# Fitting an antibody to the helices of ribosomal protein uS8

The surface this antibody covers is mostly helical, a patch of nonpolar side chains with a few charged ones among them. It belongs to small ribosomal subunit protein uS8 from a Chlamydiota bacterium, and the binder is an Fv, the paired variable domains of a heavy and a light chain.

Target sequence: MTVSDPIADLIVRIKNGIAAEHKYVDCPLSKQKVAILAVLKELGFINDYVVNEELRLVRVYLRYAAKLFVVSHDARSPCLS

Starting design: VH: DVQLQESGPGLVKPSQSLSLTCTVTGYSISSRGLLNWIRQFPGNKLEWMGYITYNDLTAYNPSLKSRISITRDTSKNQFFLQLNSVTTEDTATYYCAIFTRYPHYWGQGTLVTVSA VL: DIVLTQSPTIMSVSPGEKVTLTCSASSSLIFSTLYWYQQKPGSSPKVWIYSTSNLASGVPARFSGSGSGTSYSLTISSMEAEDAASYFCLQAALLSFTFGGGTKLELK

Folding the sequences together gives this model.
Amino acid sequence: MTVSDPIADLIVRIKNGIAAEHKYVDCPLSKQKVAILAVLKELGFINDYVVNEELRLVRVYLRYAAKLFVVSHDARSPCLS
Amino acid sequence: DVQLQESGPGLVKPSQSLSLTCTVTGYSISSRGLLNWIRQFPGNKLEWMGYITYNDLTAYNPSLKSRISITRDTSKNQFFLQLNSVTTEDTATYYCAIFTRYPHYWGQGTLVTVSA
Amino acid sequence: DIVLTQSPTIMSVSPGEKVTLTCSASSSLIFSTLYWYQQKPGSSPKVWIYSTSNLASGVPARFSGSGSGTSYSLTISSMEAEDAASYFCLQAALLSFTFGGGTKLELK
């Protein structure tokens, strides 16, 4: 996968994390990703994101519809920039 | 008090480009709200065209693909629509809008007619 | 692509009757959010309900929204004359937005 559209890459990882019923996904930190995640949080598509400057990553807490998500999962899906 | 005002030519010939400006007062376009263009066709159907974000990220309706470009100028607090290669089917009322989760701010709309 | 279908395109309702407007998606919206807009002639659309069930500021309590998956509805518990308008659903998916075709609600 080439990184020719970082928005599309981030969205795919969020969608894949949701499909796998993960609680969160981790991504390498970048200013562009943080800006995108701020928009996604503002529109309500993710619950939150937390920047870890020491580890240079951002953790994205995934949002689910209540109907089918009854199992807590530990998310371990990395996101590349 | 947030206000959005669309401006640009009301008449465009087929095969030319449609260009519109949204002038925003009472809200900084450097804020997190998405800066959208939406159009409403005769017969009232609404179509989301695309948006630009505070850091110049864009998202476009696939139906408009490479014909559309949305840009902004933070120094004027304005954002812009360009739609290339227009046809009579692009005749619509064009709105600019700023979307957060809630609220959504809309302009009054401007009619653009594409006619030979 | 998601298609949002609103049927019927026109609905006529007597004052005091319960109204249910529907919005059907071509696929599940489990990672998106749904809005309802009201539009009266000569005016811009206004958010009426956001995030499936939250009433926008100033919307009368007789309105409610519900739904999940591919099926969503806007309900008016008792039709009033001021409720006559066009209603559109909007899906705000990941970095994209899609409008339904709209239902014009008329007073009989």

Binder residues carry H: for the heavy chain or L: for the light chain, and target residues have no prefix. Numbering runs sequentially along each chain rather than following an antibody scheme. One target helix presents Ile11, Lys15 and Ile18, while another presents Ala35, Ile36, Val39, Glu42 and Leu43, with Phe45 in the loop just beyond.

Every structure here is a computed model, and every effect on binding is predicted from those models rather than measured. Each mutant is compared with the parent, the best design up to that point.

## Mutant 1: L:F97W

L:Phe97, in CDR-L3, rests against Leu43, and the edit enlarges its ring to an indole.

The change is predicted to be tolerated, with no real gain, so the parent stays. L:Trp97 still meets Leu43, but the binder shifts, adding contacts from H:Leu57 to Ala35, L:Phe31 to Ile11 and L:Leu94 to Ile36. Either aromatic seems able to cover the leucine.

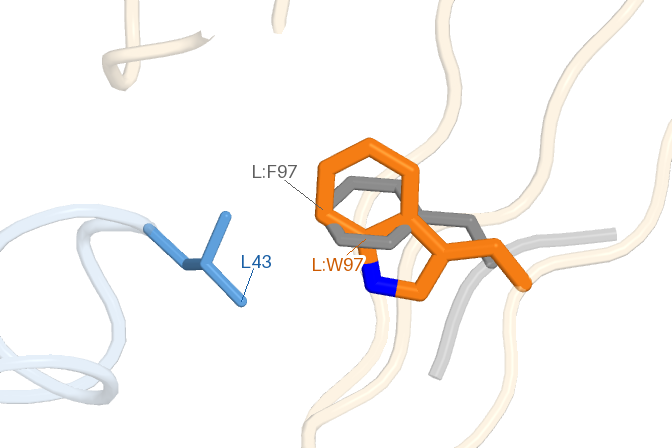
L:F97W beside Leu43, with the old side chain in gray, the new one in orange and target residues in blue. The close-ups each come from a single predicted structure, whose polar contacts are dashed; only those that persist from model to model count as bonds in the text.

## Mutant 2: H:R32M/L:A92L

H:Arg32 in CDR-H1 only grazes Ala38, and L:Ala92 in CDR-L3 only grazes Phe45. Both become sizeable nonpolar residues.

The pair ranks about level with the parent and is not kept. H:Met32 lies against Ala38 and Glu42, and H:Tyr54 picks up Val39, while L:Leu92 remains at the fringe of Phe45. The extra packing brings no net predicted benefit.

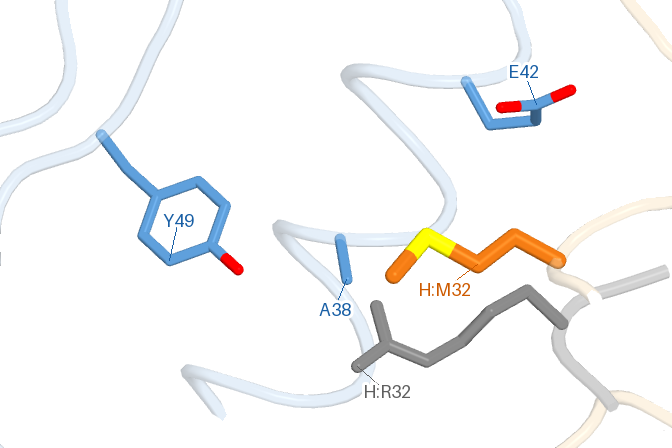
H:R32M with Ala38, Glu42 and Tyr49.

## Mutant 3: L:F31E

In CDR-L1, L:Phe31 leans on Lys15 and Ile18. Glutamate puts a negative charge near that lysine.

This mutant ranks lower, and its model has no reliable pose from which to read contacts. A possible salt bridge probably cannot repay the loss of a ring that covers Ile18 and the lysine's hydrocarbon stem.

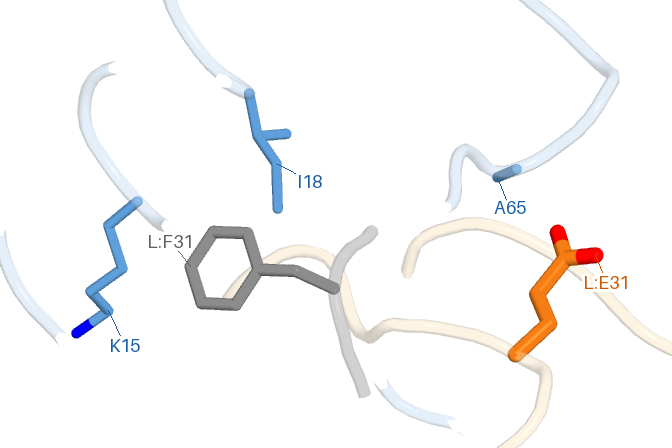
L:F31E with Lys15, Ile18 and Ala65.

## Mutant 4: L:F31Y

Here the L:Phe31 ring, which touches Lys15 and Ile18, is retained and given a hydroxyl.

The edit is predicted to be damaging, and the binder's placement becomes uncertain. Together with the glutamate result, this suggests a site that is unfriendly to polar groups.

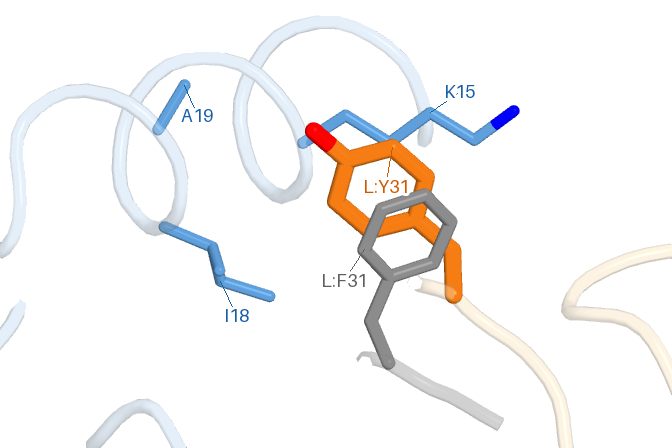
L:F31Y with Lys15, Ile18 and Ala19.

## Mutant 5: H:R101K

H:Arg101, in CDR-H3, lies against Leu43 and makes a backbone-to-backbone hydrogen bond with Glu42. Lysine preserves the positive charge.

The lysine version ranks lower, without a dependable pose. Since lysine could make the same backbone bond, the difference may lie in arginine's longer reach and flat guanidinium group, which can lie along a neighboring surface.

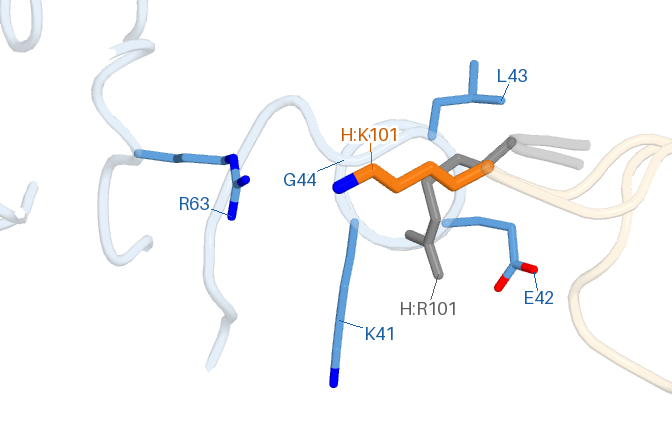
H:R101K with Lys41, Glu42, Leu43, Gly44 and Arg63.

## Mutant 6: H:Y54F

H:Tyr54 sits on Ala35 from CDR-H2. The edit removes its hydroxyl.

This is predicted to be advantageous, and the mutant becomes the parent. H:Phe54 now sits on Ala38. Elsewhere, L:Ile30 takes over Lys15 from L:Phe31, L:Leu94 gains Ile36 and Val39, and H:Thr53 leaves Val39. A plain ring may suit this alanine-lined face because it has no hydroxyl to strip of water, though the wider rearrangement could matter as much.

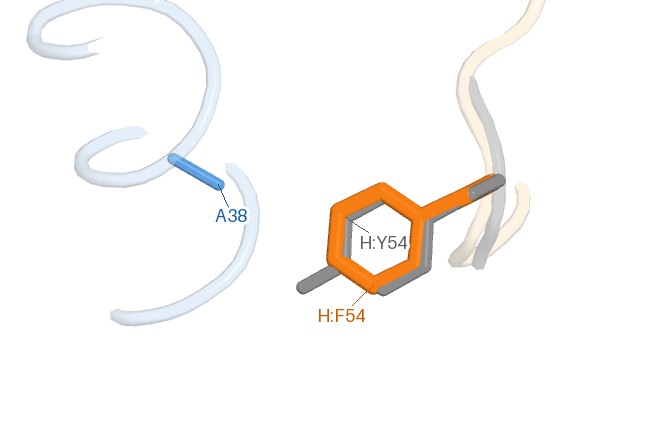
H:Y54F beside Ala38.

## Mutant 7: H:R32W

In the current parent, H:Arg32 just brushes Glu42. Tryptophan replaces the flexible, charged chain with a broad, rigid ring.

The mutant ranks far lower, and no convincing pose emerges. Methionine was tolerated here in an earlier pair, so bulk and stiffness are likelier culprits than the lost charge alone.

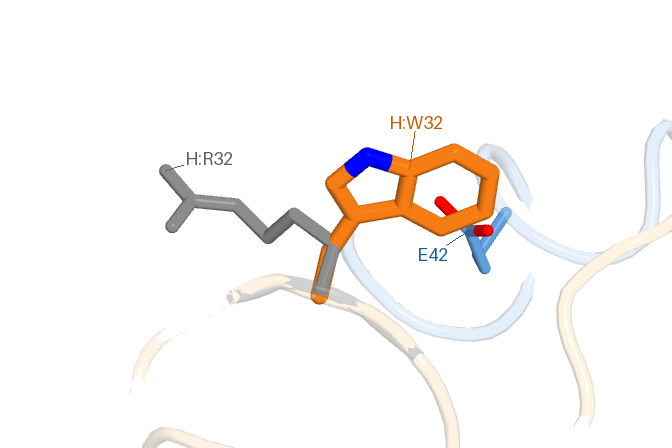
H:R32W beside Glu42.

## Mutant 8: L:F31Y

This edit returns in a different setting, as L:Phe31 now nestles among Ile11, Ile14, Ile18, Leu40 and Phe45.

Tyrosine is predicted to be severely damaging, and the binding pose is left unresolved. None of those side chains can hydrogen bond to a hydroxyl, so burying one would presumably cost its bonds to water and return nothing.

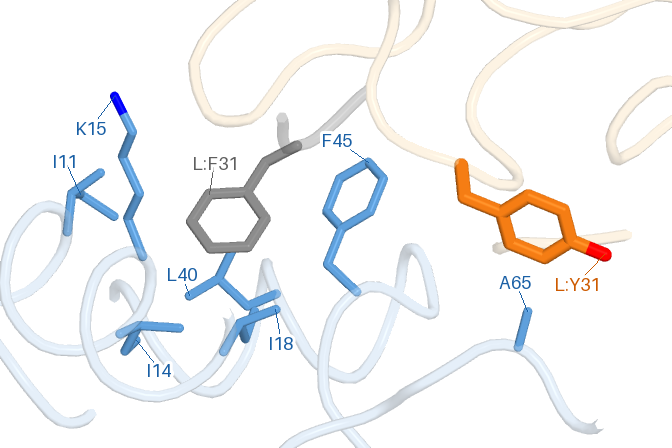
L:F31Y among Ile11, Ile14, Ile18, Leu40 and Phe45.

## Mutant 9: H:L57I

H:Leu57 in CDR-H2 touches Ala35 and Ile36. Its isomer isoleucine moves the branch next to the backbone.

The result ranks much lower and yields no trustworthy pose. With size and hydrophobicity essentially unchanged, shape is the likely issue: branching at the beta carbon may crowd the loop or misdirect the side chain.

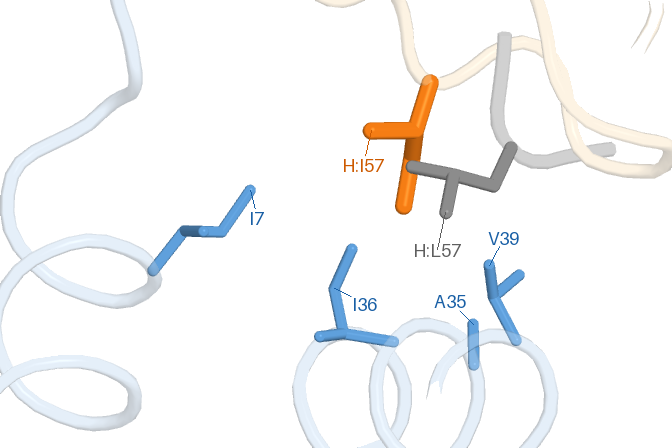
H:L57I with Ile7, Ala35, Ile36 and Val39.

## Mutant 10: H:T100S

H:Thr100, in CDR-H3, presses against Glu42. Serine keeps the hydroxyl and drops the methyl group.

The smaller residue ranks higher and is carried forward. H:Ser100 touches the same glutamate, so the contacts do not explain the gain. The loop may simply have more room.

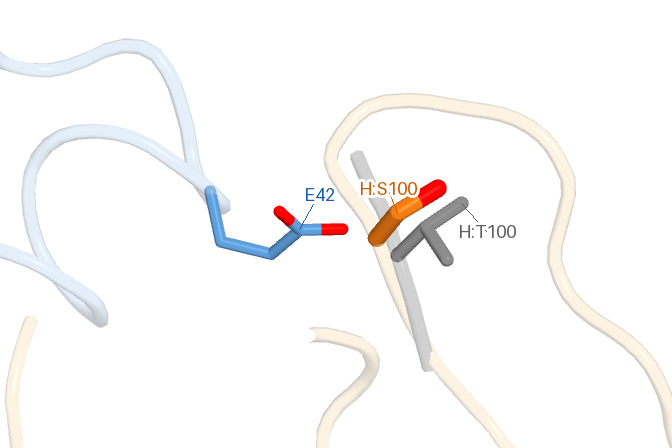
H:T100S beside Glu42.

## Mutant 11: H:N55S

H:Asn55 in CDR-H2 rests on Ala35, and the edit shortens it to serine.

The substitution is predicted to be advantageous and joins the parent. H:Ser55 hardly reaches Ala35. An alanine methyl offers an amide no hydrogen bond, so withdrawing the amide may be worth more than the contact it made.

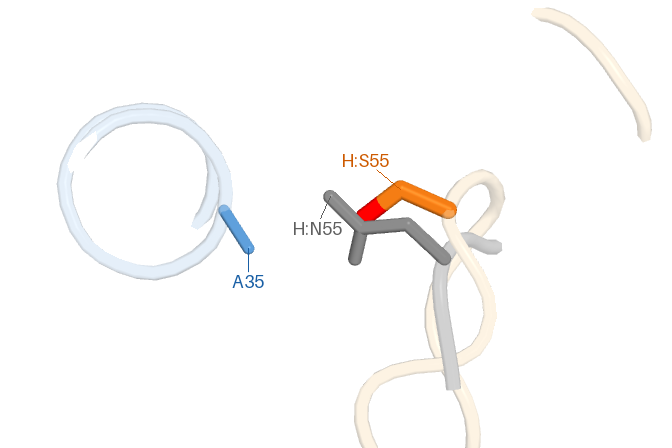
H:N55S beside Ala35.

## Mutant 12: H:L34F

H:Leu34, in CDR-H1, fits against Val39, Glu42 and Leu43. Phenylalanine brings a larger, flatter side chain.

It ranks far below the parent. H:Phe34 touches the very same residues, so the contacts alone do not account for the drop. A plausible reading is that leucine already fills the available space.

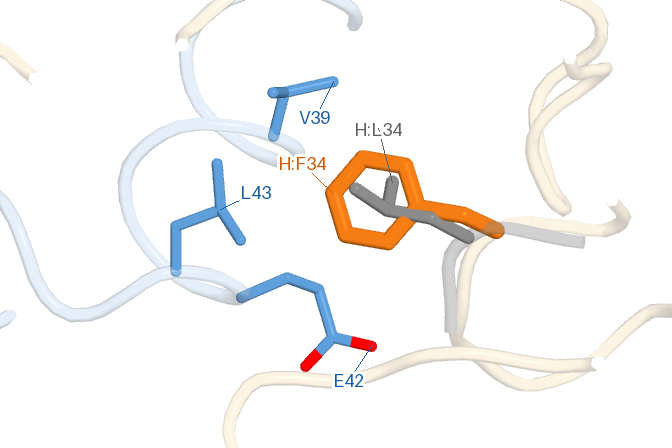
H:L34F with Val39, Glu42 and Leu43.

## Mutant 13: L:L94Q

From CDR-L3, L:Leu94 lies on Ile36, Val39 and Leu40. Glutamine is similar in size but ends in a polar amide.

The swap is predicted to be damaging. L:Gln94 leaves that patch and only skims Ile11 and Phe45, while L:Leu95 picks up Val39. The amide appears poorly suited to so greasy a surface.

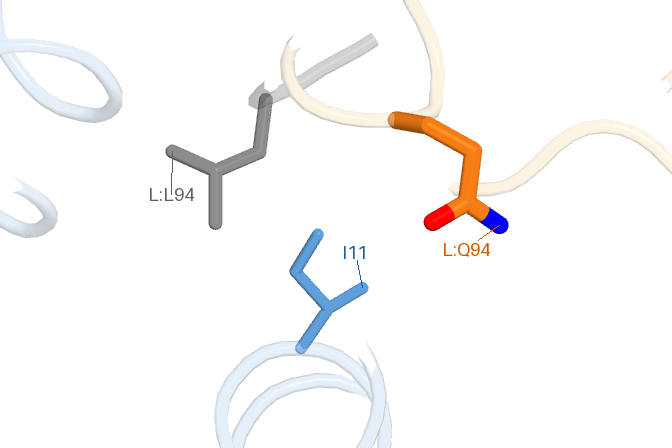
L:L94Q beside Ile11.

## Mutant 14: H:G33D

H:Gly33 in CDR-H1 hydrogen bonds to Glu42 through its backbone. Aspartate adds an acidic side chain where there was none.

This mutant ranks far lower, with no well-defined pose. The new carboxylate probably repels Glu42, and any side chain might disturb the close approach that glycine allows. This mutant cannot separate the two effects.

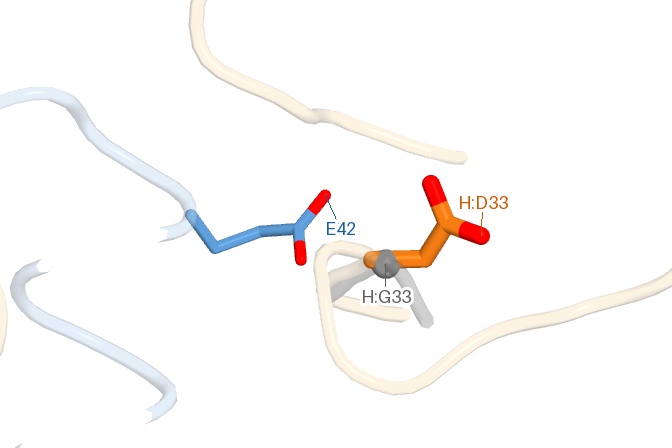
H:G33D beside Glu42.

## Mutant 15: H:L57F/L:L94F

In this parent, H:Leu57 touches Ala35, and L:Leu94 touches Ile36, Val39 and Leu40. Both become phenylalanine.

The pair ranks higher and is kept. H:Phe57 spans Ala35, Ile36 and Val39, while L:Phe94 meets Ile11, Ile36 and Leu40. H:Tyr51 and L:Leu95 gain Val39, whereas H:Ser100 loses Glu42 and L:Phe31 loses Ile11.

The rings likely cover the nonpolar surface more fully, and phenylalanine lacks the beta branch that isoleucine brought to H:57. Neither edit was tried alone, so the credit belongs to the pair.

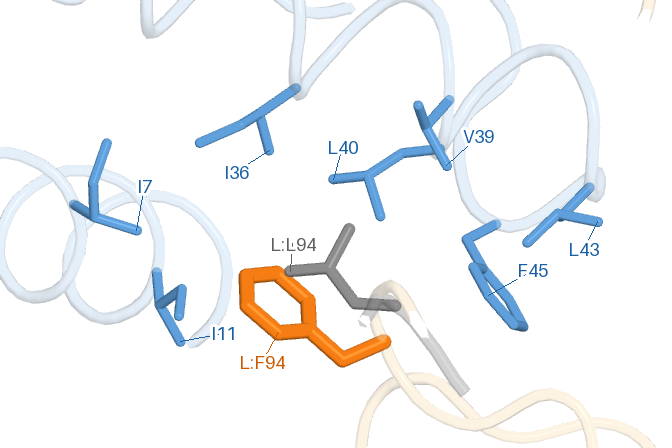
L:L94F with Ile11, Ile36, Val39, Leu40 and Phe45.

## The resulting design

The best design combines H:Y54F/H:N55S/H:L57F/H:T100S/L:L94F. It ranks far higher than the start, and its predicted interface is of moderate confidence.

Final design: VH: DVQLQESGPGLVKPSQSLSLTCTVTGYSISSRGLLNWIRQFPGNKLEWMGYITFSDFTAYNPSLKSRISITRDTSKNQFFLQLNSVTTEDTATYYCAIFSRYPHYWGQGTLVTVSA VL: DIVLTQSPTIMSVSPGEKVTLTCSASSSLIFSTLYWYQQKPGSSPKVWIYSTSNLASGVPARFSGSGSGTSYSLTISSMEAEDAASYFCLQAAFLSFTFGGGTKLELK

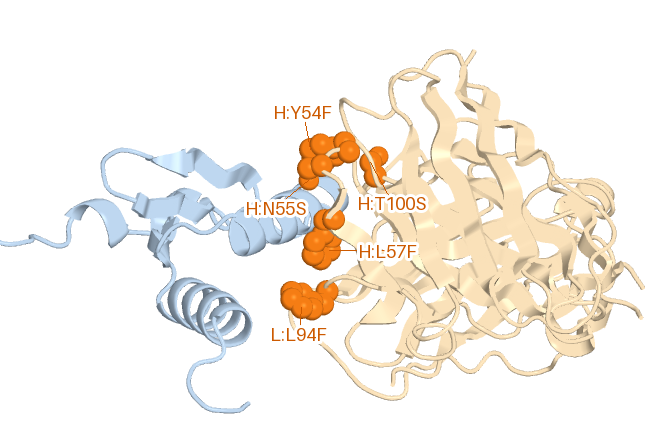
The whole final complex, with the target in pale blue, the binder in pale orange and side chains that differ from the start as orange spheres.

## What this target wants from a binder

The predictions favor nonpolar cover across the two helices. L:Phe31 sits against Ile14, Leu40 and Phe45, and L:Phe94 against Ile11, Ile36 and Leu40. H:Phe54 and H:Phe57 line the stretch from Ala35 to Glu42, with the rings at H:57 and L:94 supported only as a pair. Leu43 is covered by H:Leu34 and by an aromatic at L:97, where phenylalanine and tryptophan fare alike.

Glu42 is the modelled polar anchor. It hydrogen bonds with the backbones of H:Gly33 and H:Arg101 and, in the final model, forms a salt bridge with H:Arg32. Arginine is preferred to lysine at H:101, even though it ends up near the like-charged Arg63. Small serines are favored at H:55 and H:100.

The predictions argue against polar groups at L:31 and L:94, an acid at H:33, bulky rings at H:32 and H:34, and beta branching at H:57. Hydrophobicity is favored here only when the side chain's shape also suits its position.